# Reading the interface between a minibinder and a DRTGG domain

Our target is a DRTGG domain-containing protein from the PVC group of bacteria, and the sequence may represent just one domain of it.

Target sequence: MNLNHLLESARSETLWSTPDLGRAEVRHVIASDLMSDVLMVDIDHPLLLTSLVSDQALRTAHVVGAAGVLIANGKTPPDDMLDLARELGIPLARTPLSKFDAAVALGKALGK

We start from a minibinder of 76 residues.

Starting design: QNFKNKKDVYKRMKELRKAMLKAHKNGSEKEAEVALKVLDDLYEGSKKFGIDKLGELVIAWKEDFVRRIAEKKANQ

Folding the sequences together gives this model.
């Protein structure tokens, strides 16, 4: 599924992206606040759904080759997190949904 | 490993996941040494270019990785 379409299913606001990155195919979501677990998941190009508003989430997303990061609970990432997203080339979005409700919406969109 | 800029460090970071997953899946000391070398390179790169918070994160990643490898070896 197209990343932009998947993000729309979870009531997402895109904070930074590009047209090419937004058209990337996404087949999997990782929902976690424990980045050490995210590092060890053998899934290609996941959307990372997390409540963390920190550089840690983006650096982990970079290592695992994530298609993007979605921040739950209506949190606003600080400007330095946005700057890092641009620097690493990782789309960053936010949703007002809880992590659980966002995961359910994303799962339904992916035919889970 | 001789990093010329931040982009070289970021490229090396993408090698980390493959090395860690391979070492963990196979339970191999040689492959664990490869992943540890990548982590050490990333630490040195973070210091060389002043990449904010990466050094601390790499230390945490290394500690977690060593713990996972030791646990897998103990269960063999």
């Amino acid at each position: 599924m197209n990343l932009n379409h998947l993000l729309e299913s979870a009531r997402s606001e895109t904070l930074w992206s590009t047209p090419d990155l937004g058209r990337a195919e996404v087949r999997h979501v990782i929902a976690s606040d424990l980045m050490s677990d995210v590092l060890m998941v053998d899934i290609d190009h996941p959307l990372l759904l997390t409540s963390l508003v920190s550089d840690q989430a983006l650096r982990t997303a970079h290592v695992v080759g994530a298609a993007g990061v979605l921040i739950a609970n209506g949190k606003t990432p600080p400007d330095d997190m946005l700057d890092l997203a641009r620097e690493l080339g990782i789309p960053l979005a936010r949703t007002p949904l809880s992590k659980f409700d966002a995961a359910v919406a994303l799962g339904k969109a992916l035919g889970k | 490993q001789n990093f010329k800029n931040k982009k070289d460090v970021y490229k090396r970071m993408k090698e980390l996941r493959k090395a860690m997953l391979k070492a963990h899946k196979n339970g191999s000391e040689k492959e664990a040494e490869v992943a540890l070398k990548v982590l050490d390179d990333l630490y040195e790169g973070s210091k060389k270019f002043g990449i904010d918070k990466l050094g601390e994160l790499v230390i945490a990643w290394k500690e977690d990785f060593v713990r996972r490898i030791a646990e897998k070896k103990a269960n063999q």

The site is mostly helical. One stretch of the target runs from Ser36 through Leu39 and Met40 into a loop carrying Val41 and Asp42. Another runs from Asp55 through Arg59 to His62, Val63 and Val64, with Asp80, Glu87 and Leu88 nearby. The binder faces this surface with helix 1, helix 3 and a loop.

Every structure and every outcome we discuss is computed, not measured.

## 1. H24Y

We begin in the binder's helix 1 with H24Y, and predicted binding is improved. Histidine rests against the target's Met40, and so does tyrosine, while the binder's Met20 gains a contact with target Leu39. A larger aromatic ring plausibly makes a better partner for the flexible, nonpolar methionine. We carry Tyr24 forward.

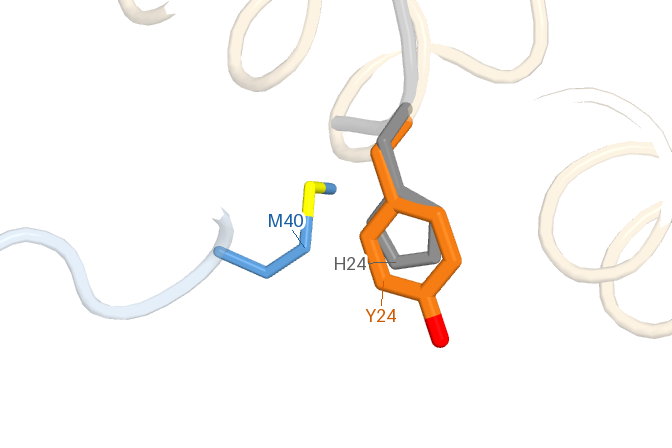
H24Y beside target Met40, with the old side chain in gray, the new one in orange and target residues in blue. These views use one predicted model apiece and draw its polar contacts as dashes; only those that persist from model to model count as bonds in the text.

## 2. K53E

Next comes K53E, in the binder's loop, which leaves predicted binding essentially unchanged. The lysine only grazes target Asp55, and glutamate puts a like charge near it. You might expect a penalty, but a loop side chain may have room to turn toward water. Other contacts come and go with no net effect, and we keep the lysine.

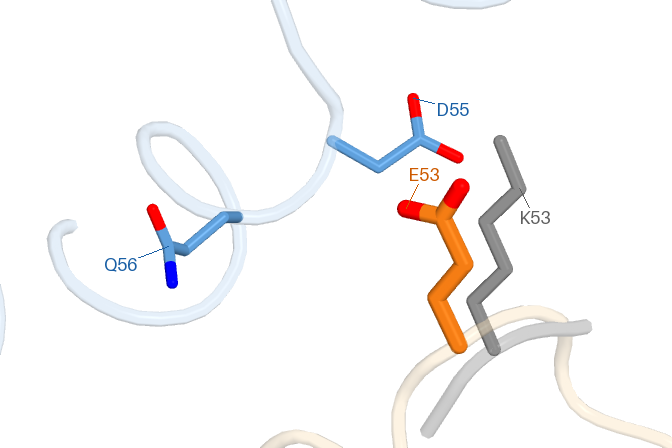
K53E with target Asp55 and Gln56.

## 3. R17Q

Back in helix 1, R17Q is expected to enhance affinity greatly. Arginine hydrogen-bonds to the target backbone at Val41, Ile43 and Val64, and leans on Val63 and Val64. Glutamine bonds to the backbone at Leu39 and Val41 and stays against Val64.

Why would that help? A likely reason is that a shorter, neutral amide can satisfy the backbone without burying a charge among valines. With Tyr24 and Gln17, this becomes the best design so far.

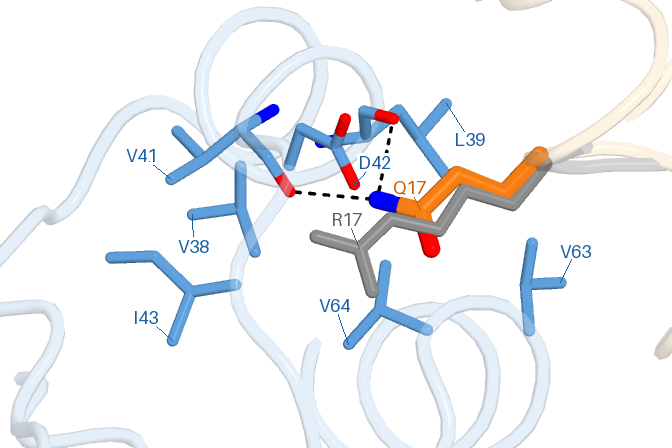
R17Q among target Val38, Leu39, Val41, Asp42, Ile43, Val63 and Val64.

## 4. K53E with Gln17 in place

When K53E is made in this updated binder, predicted binding is again about the same. Here the loop lysine brushes target Asp55 and Asp80, and glutamate once more sits near the negative Asp55. The binder's Asp52 is no longer close to Asp55, which might offset the new repulsion. The replacement is not retained.

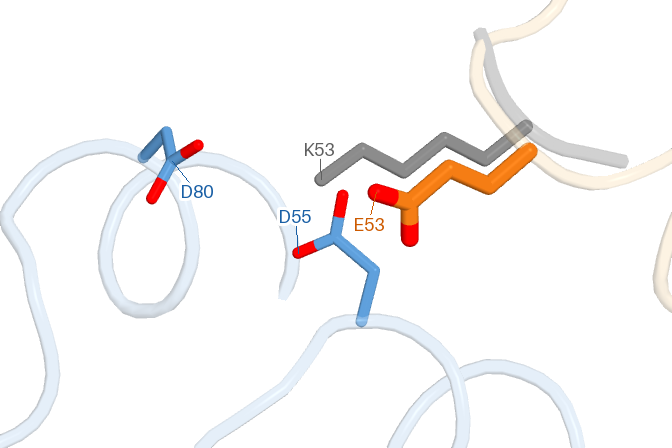
K53E with target Asp55 and Asp80.

## 5. Y10D

With Y10D, in helix 1, predicted binding is sharply reduced. The binder's Tyr10 hydrogen-bonds to target Glu87 and lies against Glu87 and Leu88, while its backbone bonds to His62. Aspartate gives all of that up and simply touches His62. It is probably too short to cover the leucine, and its negative charge is a poor match for the glutamate. Tyrosine stays.

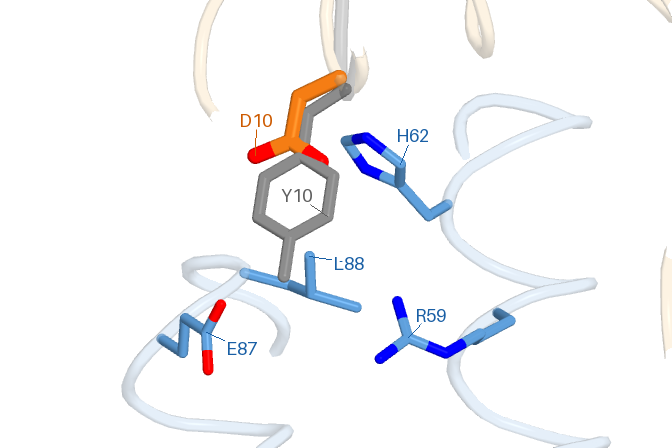
Y10D with target Arg59, His62, Glu87 and Leu88.

## 6. R68Q

Moving to helix 3, we find that R68Q is expected to hurt. The binder's arginine forms a salt bridge with target Asp37, hydrogen-bonds to the backbone of Ser36 and lies along Met40. Glutamine only skims Ser36 and Met40. So the same exchange that suited position 17 is unfavorable here, presumably because this arginine has an acidic partner and needs its length to reach it. We keep Arg68.

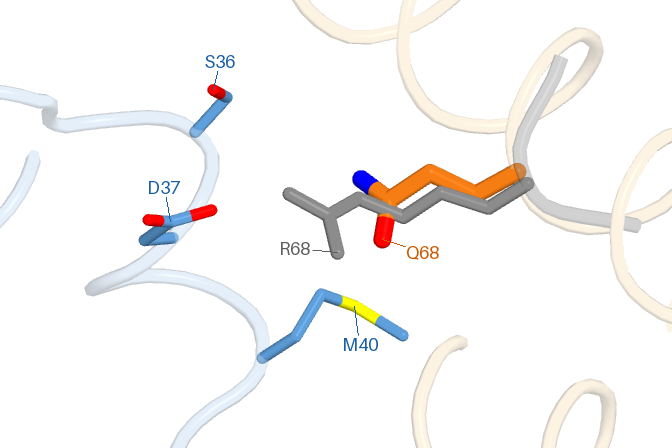
R68Q with target Ser36, Asp37 and Met40.

## 7. A60Q

A60Q, also in helix 3, makes no real difference to predicted binding. Alanine has no lasting contact with the target, and the longer glutamine only just reaches target Gln56. This position seems to lie outside the working interface, and the mutant is set aside.

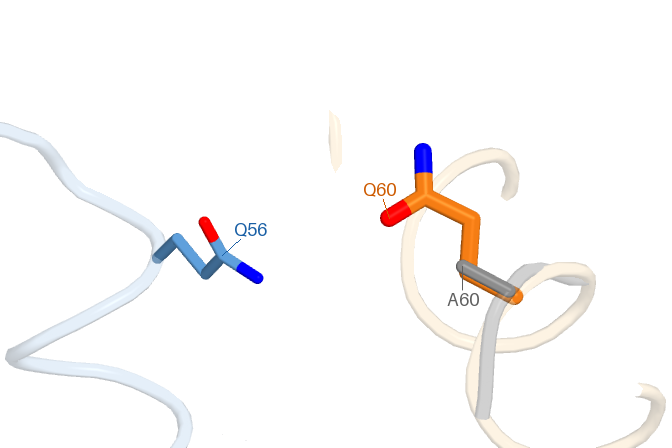
A60Q near target Gln56.

## 8. L54I

L54I, early in helix 3, is expected to reduce affinity substantially. Both leucine and isoleucine sit against target Arg59, although farther along the helix the binder's Arg68 loses its bond to the backbone of target Ser36.

The contacts hardly explain so large an effect. Isoleucine branches closer to the backbone, so it might disturb how the helix is seated, but that is conjecture. Leu54 remains.

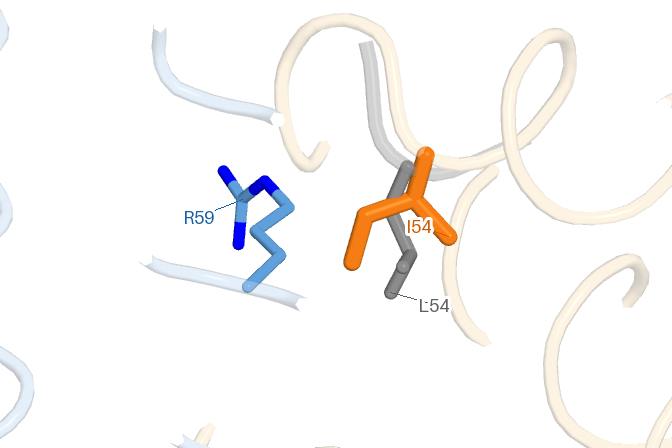
L54I against target Arg59.

## 9. K14H

For K14H, in helix 1, predicted binding is reduced. Lysine lies against target His62, and histidine keeps that contact while adding a hydrogen bond to the His62 backbone. Meanwhile, the binder's Tyr10 trades its own backbone bond to His62 for a packing contact. The new bond may therefore come at the cost of a better arrangement one turn away. We stay with lysine.

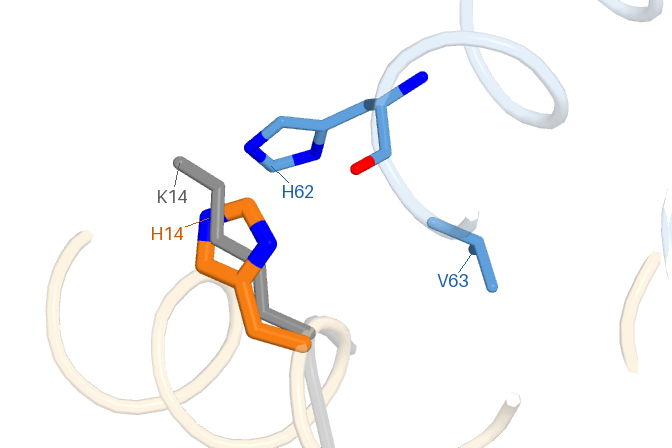
K14H with target His62 and Val63.

## 10. Y10V

Y10V, in helix 1, brings a large reduction in predicted binding. Valine preserves the backbone bond to target His62 and touches that residue, but the contacts tyrosine makes with Glu87 and Leu88 disappear. Farther away, binder Met20 leaves target Leu39, and binder Asp52 and Arg68 lose hydrogen bonds.

Nonpolar character alone is evidently not enough. Like aspartate, valine seems unable to span the gap, so we retain Tyr10.

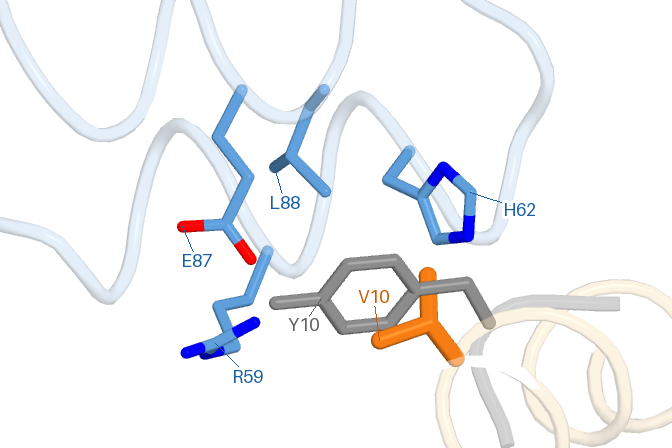
Y10V with target Arg59, His62, Glu87 and Leu88.

## 11. Q17F

Q17F, in helix 1, is expected to hurt a great deal. Phenylalanine presses against target Leu39, Val41, Val63 and Val64, which sounds attractive, but it cannot replace glutamine's hydrogen bonds to the backbone. The ring probably covers polar groups while leaving them without a partner, and it may also crowd the site. Together with the arginine result, this suggests a preference for a neutral, polar side chain of moderate size. Gln17 stays.

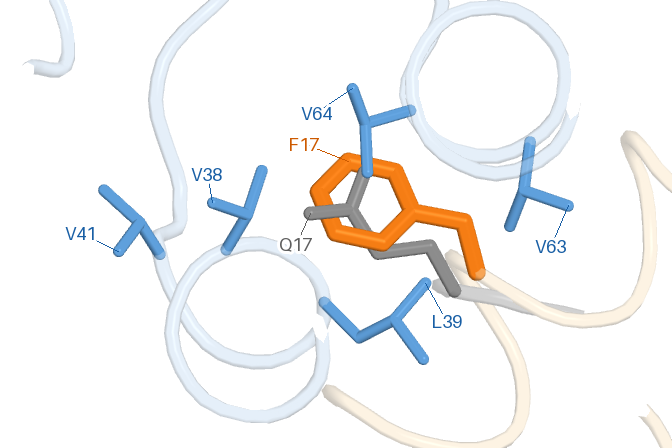
Q17F among target Val38, Leu39, Val41, Val63 and Val64.

## 12. K14L

With K14L, in helix 1, predicted binding is effectively unchanged. Leucine rests on target His62 much as lysine does, which suggests that lysine contributes through its carbon chain more than its charge. Unlike histidine, leucine leaves the neighboring bond from binder Tyr10 intact. With nothing gained, we keep Lys14.

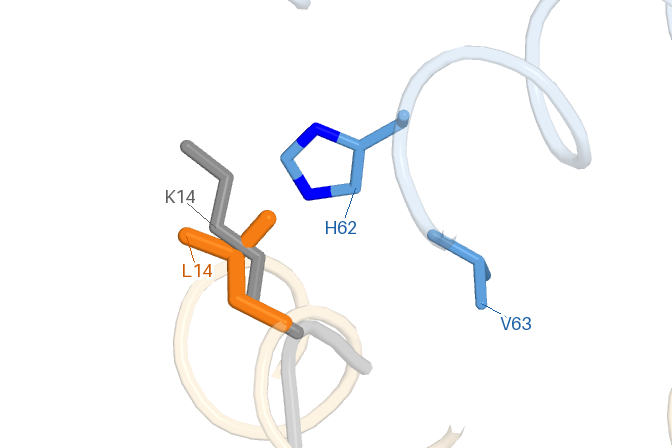
K14L with target His62 and Val63.

## 13. D64S

In helix 3, D64S is expected neither to help nor to hurt. The binder's aspartate sits against target Ser36, and the smaller serine scarcely reaches it. That contact, and the negative charge, appear to contribute little. The best design so far keeps Asp64.

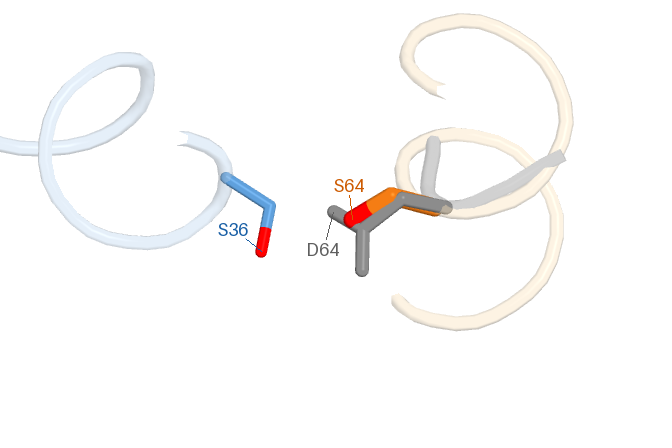
D64S beside target Ser36.

## 14. K53R

K53R, in the loop, leaves predicted binding about where it was. Lysine makes only glancing contact with target Asp55 and Asp80, whereas arginine forms salt bridges with both and lies against Asp55. Notice that an appealing contact need not pay. At an exposed edge, water competes for charged groups, which may cancel the benefit. Arginine is not adopted.

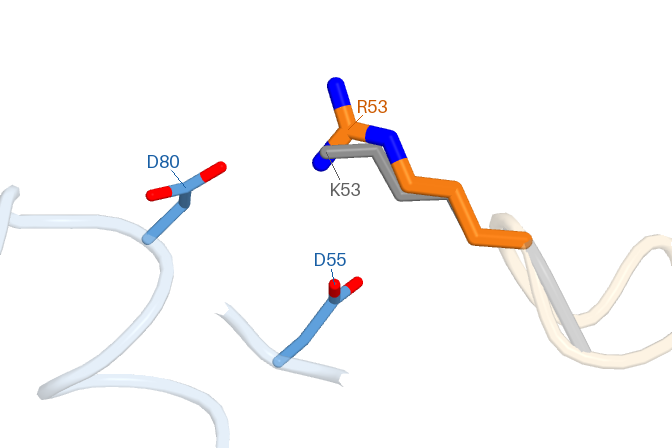
K53R with target Asp55 and Asp80.

## 15. K53N

After K53N, at the same loop position, predicted binding is also unchanged. Asparagine swaps lysine's faint contacts for a hydrogen bond to target Asp55, and binder Asp52 is no longer near that like charge. Positive, negative and neutral side chains all fare alike here, as we would expect of a position largely bathed in water. Lys53 remains.

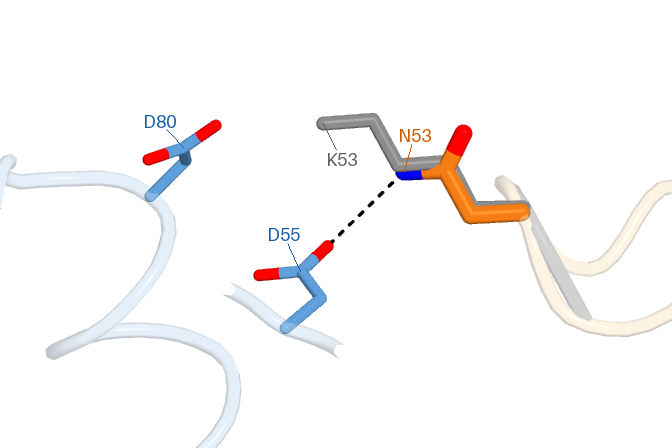
K53N with target Asp55 and Asp80.

## 16. Y10N

Y10N, in helix 1, is expected to reduce affinity. Asparagine keeps the backbone bond to target His62, the hydrogen bond to Glu87 and contact with Leu88. It loses tyrosine's packing against Glu87, and binder Asp52 loses its backbone bond to target Arg59.

The penalty is milder than with aspartate or valine, both of which let go of Glu87 and Leu88. We can infer that reaching those residues matters, and that the aromatic ring adds something more. Tyr10 is kept.

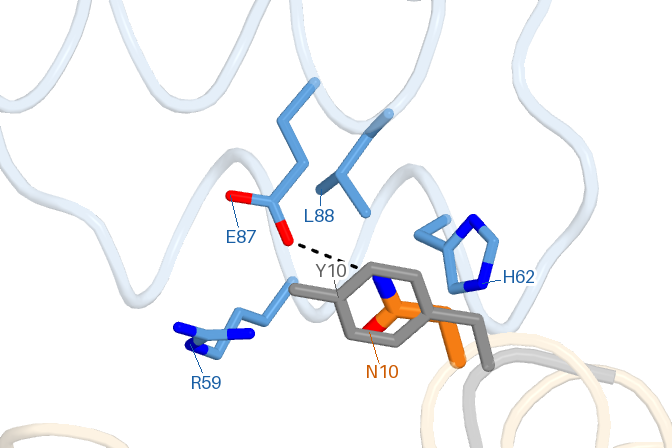
Y10N with target Arg59, His62, Glu87 and Leu88.

## What this target asks of a binder

The best design overall is H24Y/R17Q. Its predicted binding is greatly improved over the start, and its interface is modelled with confidence.

Final design: QNFKNKKDVYKRMKELQKAMLKAYKNGSEKEAEVALKVLDDLYEGSKKFGIDKLGELVIAWKEDFVRRIAEKKANQ

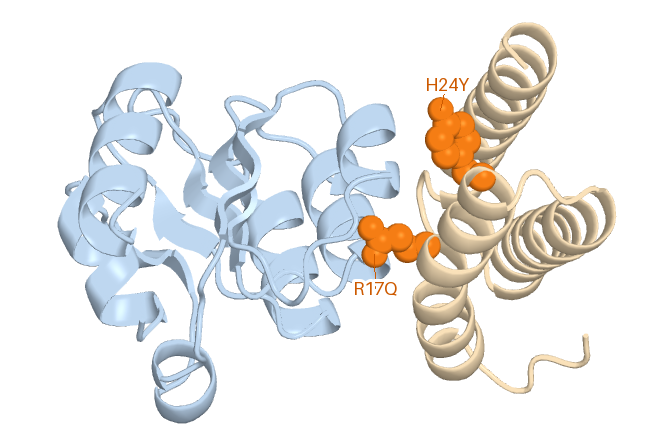
The final complex, with the target in pale blue, the binder in pale orange and the side chains that differ from the start as orange spheres.

So what do the predictions favor? On the binder's helix 1, they favor tyrosine at position 10, reaching target Glu87 and Leu88, and a neutral amide at 17, bonding to the target backbone at Leu39 and Val41. At 24 they prefer tyrosine to histidine against target Met40, and at 14 either lysine or leucine serves against target His62. On helix 3, they favor leucine at 54 against target Arg59, and arginine at 68, paired with target Asp37.

Around these positions, binder Met13, Leu16, Met20, Leu21, Leu57 and Trp61 provide nonpolar packing, notably over target Leu39, Met40, Arg59 and Val63. Binder Lys6 and Lys25 form salt bridges with target Glu87 and Asp42, respectively. None of these residues is varied here, so their individual importance is untested.

The predictions argue against small side chains at binder position 10, histidine at 14, arginine or phenylalanine at 17, isoleucine at 54 and glutamine at 68. They are indifferent to the replacements tried at 53, 60 and 64. Above all, they favor side chains whose shape and polarity fit the heart of the site, while extra contacts at its edge bring little.